# Minibinder variants against the C-type lectin domain of lymphocyte antigen 75

The target is a C-type lectin domain of human lymphocyte antigen 75. Its site combines one face of a helix with neighbouring strands and loops, and the binder is a 90-residue miniprotein.

Target sequence: YEDGIYSVIQKKVTWYEALNMCSQSGGHLASVHNQNGQLFLEDIVKRDGFPLWVGLSSHDGSESSFEWSDGSTFDYIPWKGQTSPGNCVLLDPKGTWKHEKCNSVKDGAICYK

Starting binder sequence: DLAEELREFLEEQAKDPNVSVLIRIFKNGSVQVIIFKKKSPDDDEYRYVIGYIIRALDDDTVELYDPDTGYRAEISKDELREILKEAINQ

Predicted structure:
């Protein structure tokens, strides 16, 4: 999609472990900045059928402190309304962007290179 | 400044190839430190051990925050270094 390569980690990982694995591959956890990017990531998750970590985290748990781990500007909010508590974000196969505890173990992640 | 101090300290402490440390800097200047370890030298997977978000309060004092438990403390930089050293060496 666009000028990057997306890959899916299919492994039980925390958000921290997913961040590390994407970084070791020379990439980043995926970020989203517009509706087209959002739909693209949602299609990936639907195809794979399990929740995937993305690159969004908060330093204090507030919505105002969310930042993409790749350093890109948080200029687009892909969810609507309040989600569950958590400092990290995952995308589920139904297209729901959930806040989760960063040390929660999930089935995979999306890297972008 | 805080991130650079922590990076230098952590690089000296984490010379063991079974230990990996990630440092991230938030826009407000807070520094996230994440420590990973292999279970054994034969393991090729780094696993999450612990992570903190650290914010400078003054020259000698920081706020230590564990976002997964909600724990917060105001501690000296010396106390922070001991906590991180123990986490790396445990």
């Amino acid at each position: 999609y666009e000028d990057g390569i997306y890959s899916v980690i299919q492994k039980k990982v925390t958000w921290y472990e997913a961040l590390n694995m994407c970084s070791q591959s020379g990439g980043h956890l995926a970020s989203v900045h517009n509706q087209n990017g959002q739909l693209f990531l949602e299609d990936i998750v639907k195809r794979d059928g399990f929740p995937l970590w993305v690159g969004l985290s908060s330093h204090d748990g507030s919505e105002s402190s969310f930042e993409w781990s790749d350093g890109s500007t948080f200029d687009y909010i892909p969810w609507k309304g309040q989600t569950s508590p958590g400092n990290c974000v995952l995308l589920d196969p139904k297209g729901t962007w959930k806040h989760e505890k960063c040390n929660s173990v999930k089935d995979g992640a999306i890297c972008y290179k | 400044d805080l991130a650079e101090e922590l990076r230098e300290f952590l690089e000296e402490q984490a010379k063991d190839p079974n230990v990996s440390v990630l440092i991230r800097i938030f826009k407000n200047g807070s520094v996230q430190v994440i420590i990973f370890k292999k279970k054994s030298p034969d393991d090729d997977e780094y696993r999450y051990v612990i992570g903190y978000i650290i914010r400078a309060l003054d020259d000698d004092t920081v706020e230590l925050y564990d976002p997964d438990t909600g724990y917060r403390a105001e501690i000296s930089k010396d106390e922070l270094r001991e906590i991180l050293k123990e986490a790396i060496n445990q």

All structures and binding outcomes here are computed, not measured.

At the start, the binder's Leu22, Ile34, Phe36 and Tyr48 cover the target helix at Tyr16, Glu17, Leu19 and Asn20. Binder Arg24, Phe26, Asn28, Ile53 and Tyr65 meet a second patch, around target Ser57 to His59. Each variant is made from, and compared with, the working design, meaning the best so far.

## The first strand and the binder's loops

Variant L22S/R24S/F26T. Predicted outcome: a large loss of affinity. No reliable pose emerges. In the working design, these first-strand residues cover target Leu19, Asn20, Ser58, His59, Glu67 and Ser69, and binder Arg24 hydrogen-bonds to target Ser57. Three short polar side chains probably cannot fill that space.

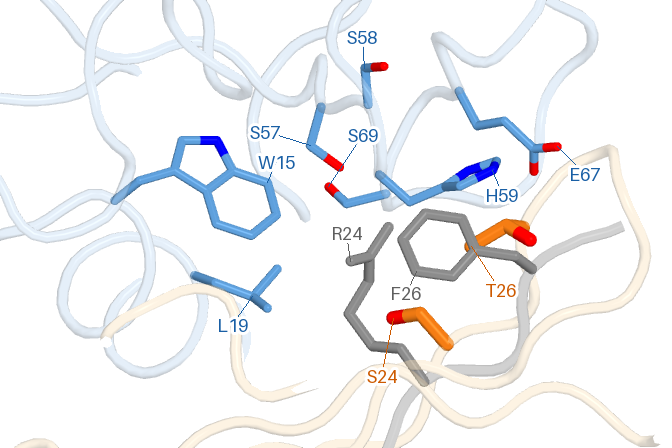
F26T and R24S near target Leu19, Ser57 and His59, with old side chains gray, new ones orange and target residues blue. The close-ups each come from a single predicted structure, whose polar contacts are dashed; the text goes by what most predictions agree on, which may be fewer bonds.

After R24L/K27R/Y48F, the binder is expected to bind as before. Binder Leu24 gives up the hydrogen bond to target Ser57 but lies against Trp15 and Leu19. Binder Arg27 adds a salt bridge to target Glu67, while Phe48 keeps target Tyr16 and loses Glu17. The gains and losses may cancel, and the working design stays.

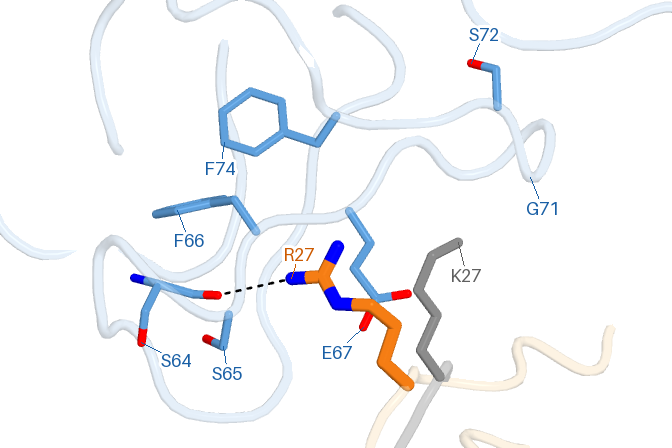
K27R beside target Ser64 and Glu67.

Variant Y65T/P67Y/D68L is modelled as a severely compromised binder, with no dependable placement. Beforehand, binder Tyr65 touches target His59, Pro67 touches target Asn87, and Asp68 hydrogen-bonds to target Tyr16 and the backbone of Cys102 and Asn103. Disturbing all three together may unseat this edge.

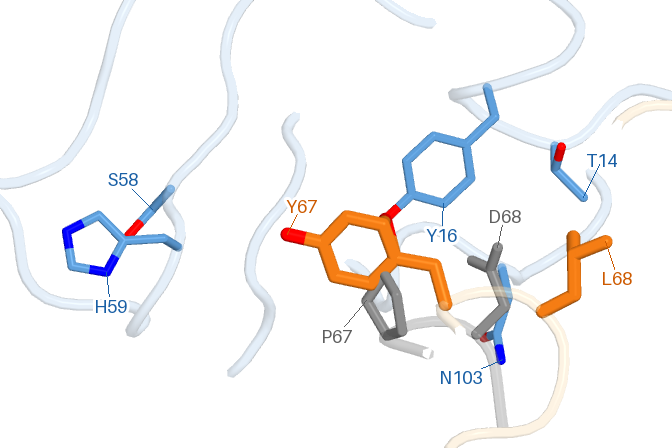
D68L and P67Y near target Tyr16, His59 and Asn103, with the old binder overlaid on the new pose.

For N28L/Y48M/Y65H, the predicted outcome is essentially unchanged affinity. Binder Leu28 loses the hydrogen bond to target His59, which His65 only grazes. Binder Met48 still meets target Tyr16, though not Glu17. New hydrogen bonds elsewhere, including binder Ser20 to target Asn20, may compensate. Nothing is carried forward.

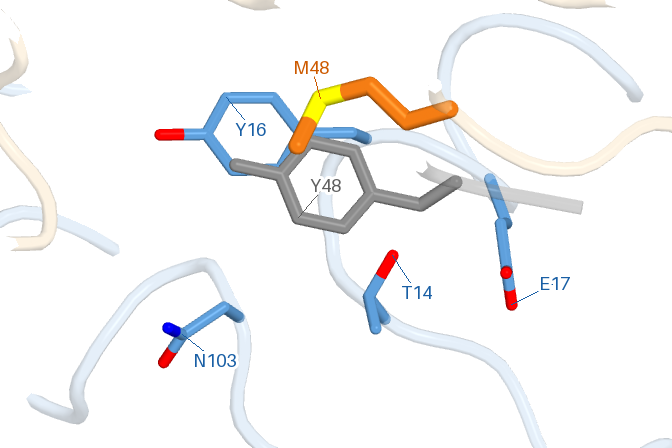
Y48M beside target Tyr16 and Glu17.

After N28S/F36L/D68L, predicted binding stays about the same, and the variant is set aside. Binder Ser28 scarcely reaches target His59, and Leu36 keeps target Glu17 and Asn20 but loses Tyr16. Binder Leu68 lies against target Tyr16, Cys102 and Asn103 without aspartate's hydrogen bonds, suggesting that those bonds are dispensable in this combination.

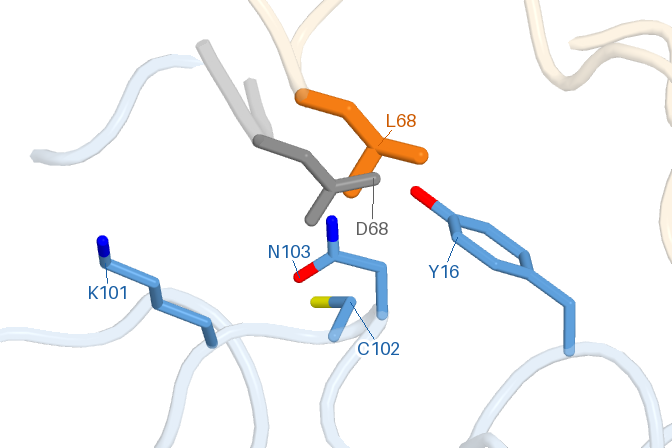
D68L beside target Tyr16, Cys102 and Asn103.

Variant N28Y/Q32I/D68S behaves as a far weaker binder in the prediction and has no trustworthy pose. It replaces the binder side chains that hydrogen-bond to target His59 and Tyr16, along with Gln32, which only brushes that tyrosine. The preceding variant tolerates losing those bonds, so the old contacts alone do not explain the drop.

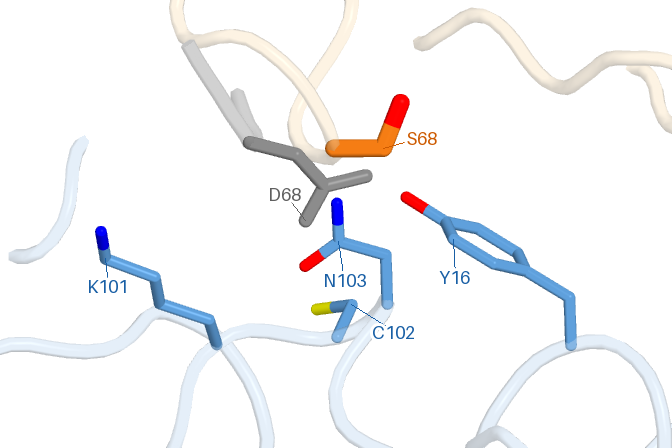
D68S with target Tyr16, Cys102 and Asn103.

Variant R24I/F26S/E63R. Predicted outcome: much lower affinity, with the binding geometry unresolved. Binder Glu63 has no lasting target contact to lose, whereas Arg24 bonds to target Ser57 and Phe26 covers target Ser58, His59 and Glu67. Since leucine is tolerated at binder position 24, the missing ring at 26 is a plausible cause, though it is not isolated.

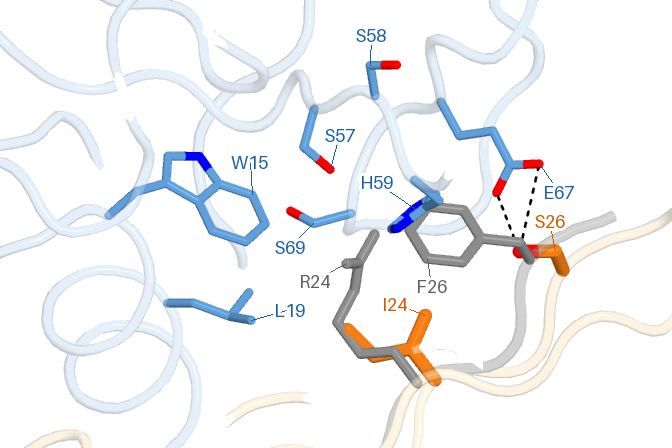
F26S and R24I near target Leu19, Ser57, His59 and Glu67.

After S20K/I53L/D68W, the binder is predicted to bind far more loosely, and no convincing complex forms. In the working design, binder Ser20 grazes target Asn20, Ile53 rests on target His59, and Asp68 bonds to target Tyr16. Tryptophan may be too bulky for the loop, or leucine's different branching may fit the histidine poorly.

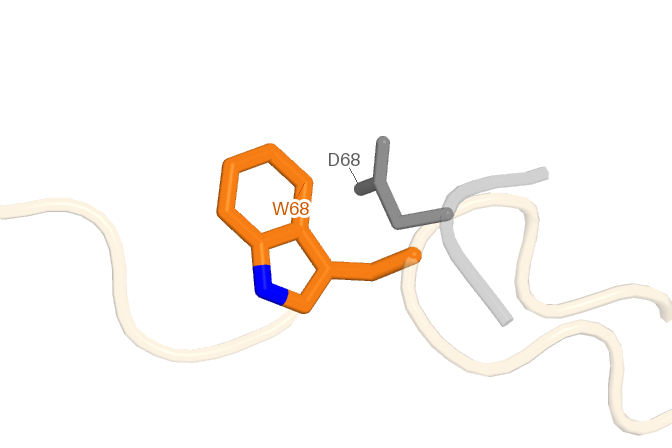
D68W with the old binder overlaid on the new pose and no target residue near enough to draw.

Variant L22Q/F26Y/N28T is predicted to match the working design, which it does not replace. Binder Gln22 trades contact with target Leu19 for a hydrogen bond to Asn20. Binder Tyr26 preserves the ring's packing and adds a bond to target Ser57, while Thr28 retains the bond to target His59. Polar groups seem acceptable here when most of the packing survives.

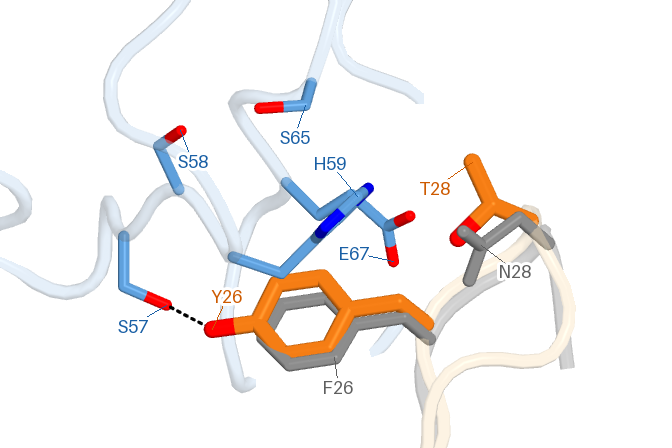
F26Y and N28T beside target Ser57, His59 and Glu67.

## The sheet across the target helix and His59

For Q32E/E45D/Y48F, the prediction is no appreciable change in affinity, so the working design stands. Binder Glu32 remains marginal to target Tyr16, and Asp45 preserves the salt bridge to target Lys11. Binder Phe48 keeps its packing against target Tyr16 and Glu17 and its backbone bond to the latter, so the hydroxyl at 48 appears unnecessary.

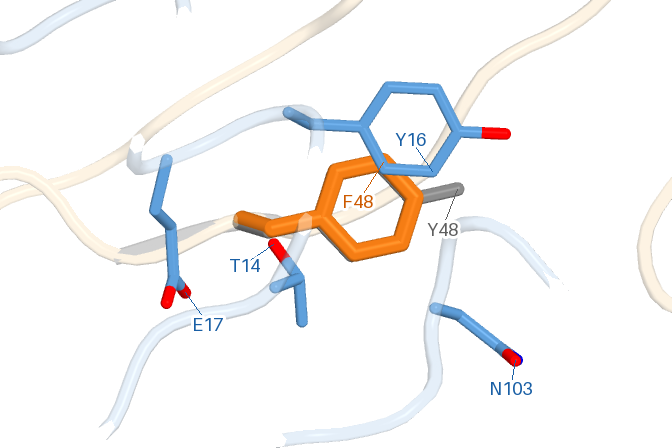
Y48F beside target Tyr16 and Glu17.

After R24Q/Y46S/I53L, the binder is predicted to bind more loosely, and its placement is uncertain. Glutamine lacks the charge and reach of binder Arg24, which spans target Leu19, Ser57 and Ser69. Binder Leu53 reshapes the side chain facing target His59. Either could matter, while the replaced Tyr46 only skims the target helix.

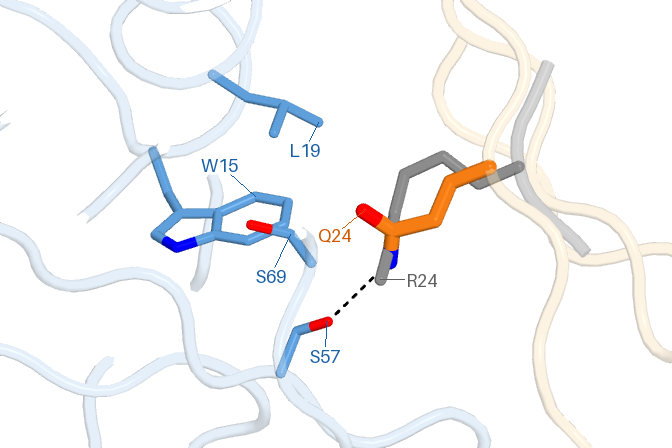
R24Q near target Leu19, Ser57 and Ser69.

Variant F36S/I53R/R72K is computed to be a much poorer binder, without a credible pose. Binder Ser36 removes a ring that covers target Tyr16, Glu17 and Asn20, and Arg53 puts a long, charged side chain where isoleucine meets target His59. Both plausibly undo nonpolar packing. The original binder Arg72 hardly reaches target Asp60.

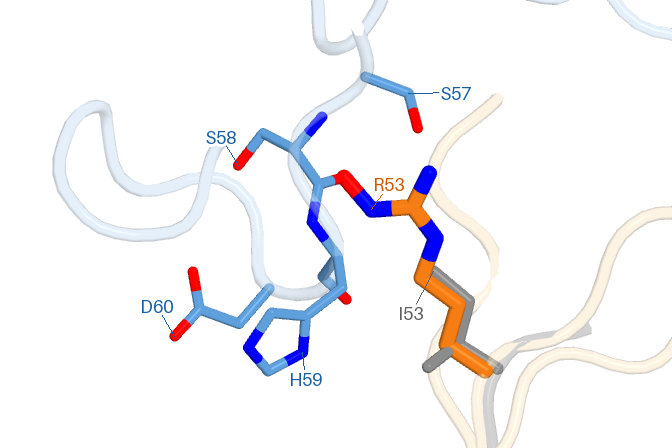
I53R near target His59 and Asp60.

Variant S30T/F36L/Y48F. Predicted outcome: a gain of affinity. With its extra methyl group, binder Thr30 rests against target His59, which serine only brushes. Binder Leu36 keeps target Glu17 and Asn20 while releasing Tyr16, and Phe48 preserves the earlier contacts. Binder Arg24 also gains contact with target Trp15 and a bond to the Glu67 backbone.

F36L and Y48F each appear in earlier neutral variants, which points toward S30T or the combination without separating them. All three substitutions enter the working design.

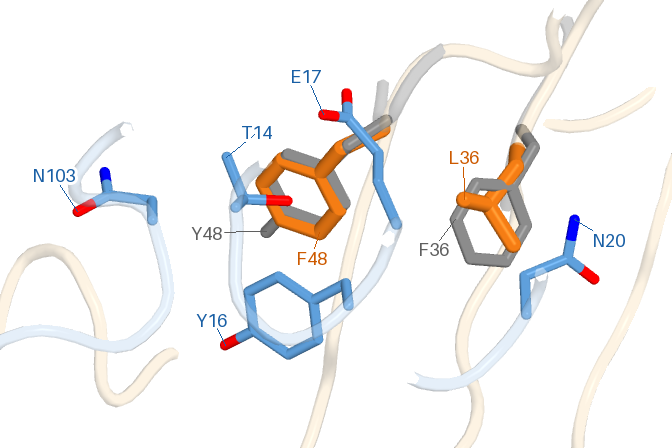
Y48F and F36L beside target Tyr16, Glu17 and Asn20.

After F26Y/I53Q/D68T, the binder is expected to bind about as well as the new working design, which is retained. Binder Tyr26 again bonds to target Ser57, and Gln53 touches target His59 while bonding to its backbone. These additions may be offset by losses: binder Thr68 keeps only its packing against target Asn103, and Thr30 slips off target His59.

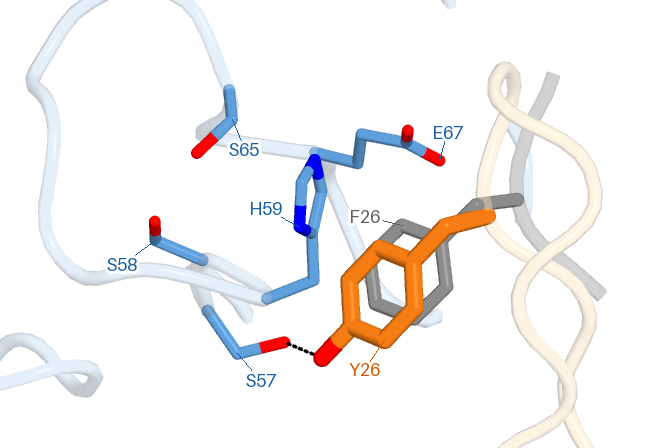
F26Y beside target Ser57, Ser58, His59 and Glu67.

Variant N28R/Y46L/R47N is modelled as a compromised binder. Binder Leu46 only skims target Gln24, where the tyrosine now packs, and Arg28 finds no stable partner. Binder position 47 remains marginal to target Glu17. Reduced coverage of the helix may contribute, as may binder Phe26 losing touch with target Ser58.

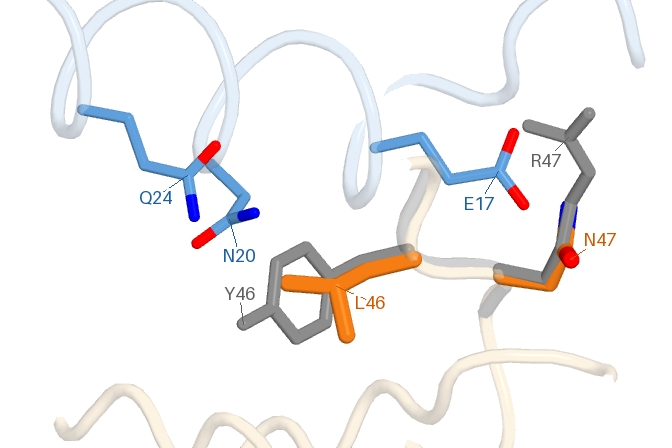
Y46L and R47N near target Glu17, Asn20 and Gln24.

For K27S/N28Q/I34K, the predicted outcome is a steep loss of affinity, with no well-defined complex. Binder Ile34 normally sits against target Tyr16, and partly burying a lysine charge there could be costly. Binder Ser27 may also give up lysine's packing against target Glu67, whereas Asn28 has little contact to lose.

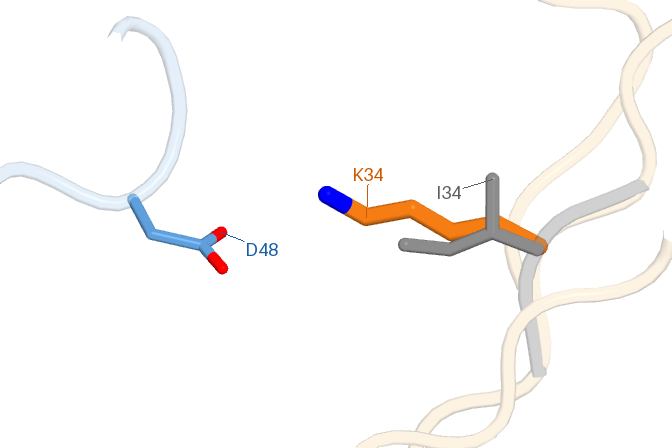
I34K with target Asp48, the old binder overlaid on the new pose.

## Around target Asn20 and Tyr16

After S20K/L22M/D44P, the binder is predicted to bind slightly tighter. Binder Lys20 hydrogen-bonds to target Asn20 as serine does, and Met22 covers target Leu19 and Asn20 as leucine does. Binder position 44 has no persistent contact before or after. The contacts do not explain the gain, although flexible methionine might fit more closely or proline might stiffen the loop. All three substitutions are carried forward.

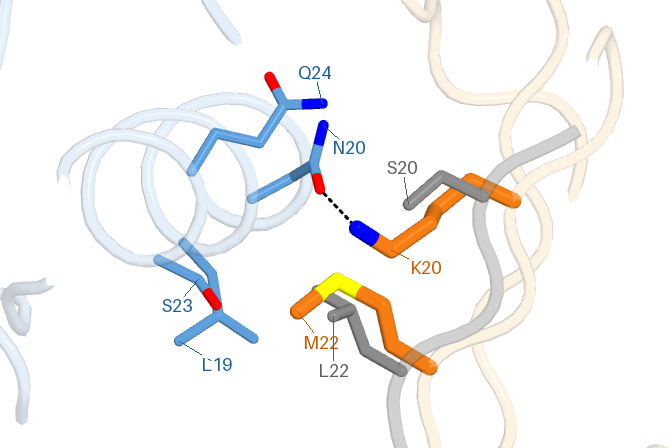
L22M and S20K beside target Leu19, Asn20 and Gln24.

Variant I34W/L36I/D68N is expected to be a weaker binder and is not kept. Binder Trp34 reaches target Leu19 as well as Tyr16, but binder Met22 loses both its helix contacts, suggesting that the large ring crowds out a neighbour. Binder Ile36 also loses target Glu17. Binder Asn68 maintains the hydrogen bonds to target Tyr16 and Asn103, although it no longer packs against the tyrosine.

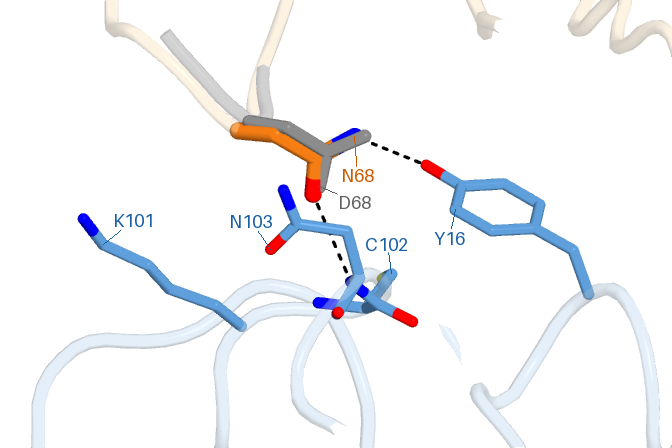
D68N beside target Tyr16, Cys102 and Asn103.

Variant E11K/G51A/D66N. Predicted outcome: a slight gain of affinity. Binder Ala51 places a methyl group against target Tyr16, where glycine makes no lasting contact. Binder positions 11 and 66 have no stable target partner in either form. Filling a small gap is the simplest reading, but the two charge changes could also contribute. The working design takes all three.

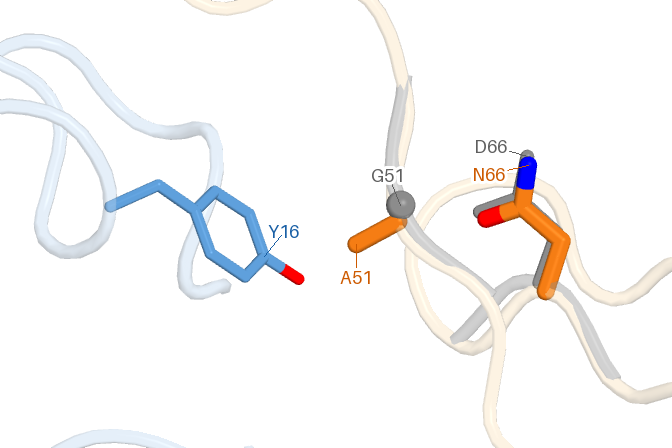
G51A and D66N with target Tyr16.

## The whole interface

The best design overall carries E11K, S20K, L22M, S30T, F36L, D44P, Y48F, G51A and D66N. It is predicted to bind far better than the start, with moderate confidence in the modelled interface.

Final binder sequence: DLAEELREFLKEQAKDPNVKVMIRIFKNGTVQVIILKKKSPDDPEYRFVIAYIIRALDDDTVELYNPDTGYRAEISKDELREILKEAINQ

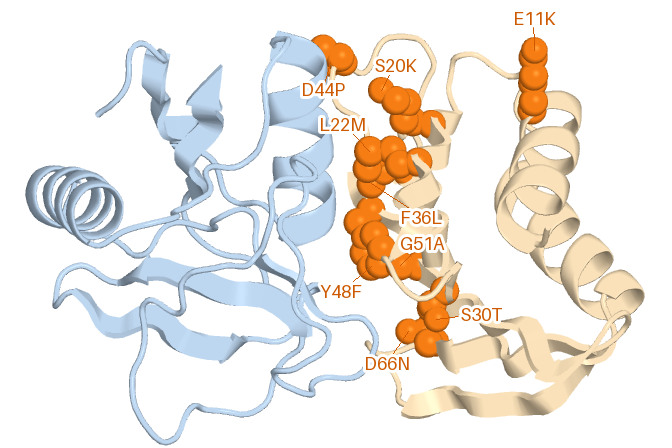
The final complex, with the target pale blue, the binder pale orange and side chains that differ from the start as orange spheres.

Over the target helix, the predictions favor closely fitted nonpolar side chains. Binder Ile34, Phe48 and Ala51 surround target Tyr16, while binder Met22 and Leu36 together cover target Glu17, Leu19 and Asn20. At target His59, they favor an aromatic ring at binder position 26, either phenylalanine or tyrosine, supported by Thr30 and Ile53. Glutamine at 53 is also tolerated.

Polar contacts border these patches: binder Lys20 to target Asn20, Arg24 to target Ser57, the Lys27 backbone to target Glu67, an acid at 45 to target Lys11, and Asp68 to target Tyr16 and Asn103. Some appear exchangeable for packing, since leucine at binder position 24 or 68 can occur without a predicted penalty.

Because every variant combines substitutions, cautions about single positions remain inferences. The predictions disfavor variants with small polar residues at binder positions 26 or 36, lysine or tryptophan at 34, and arginine or leucine at 53. They favor keeping both patches covered and adding bulk in small steps beside target Tyr16 and His59.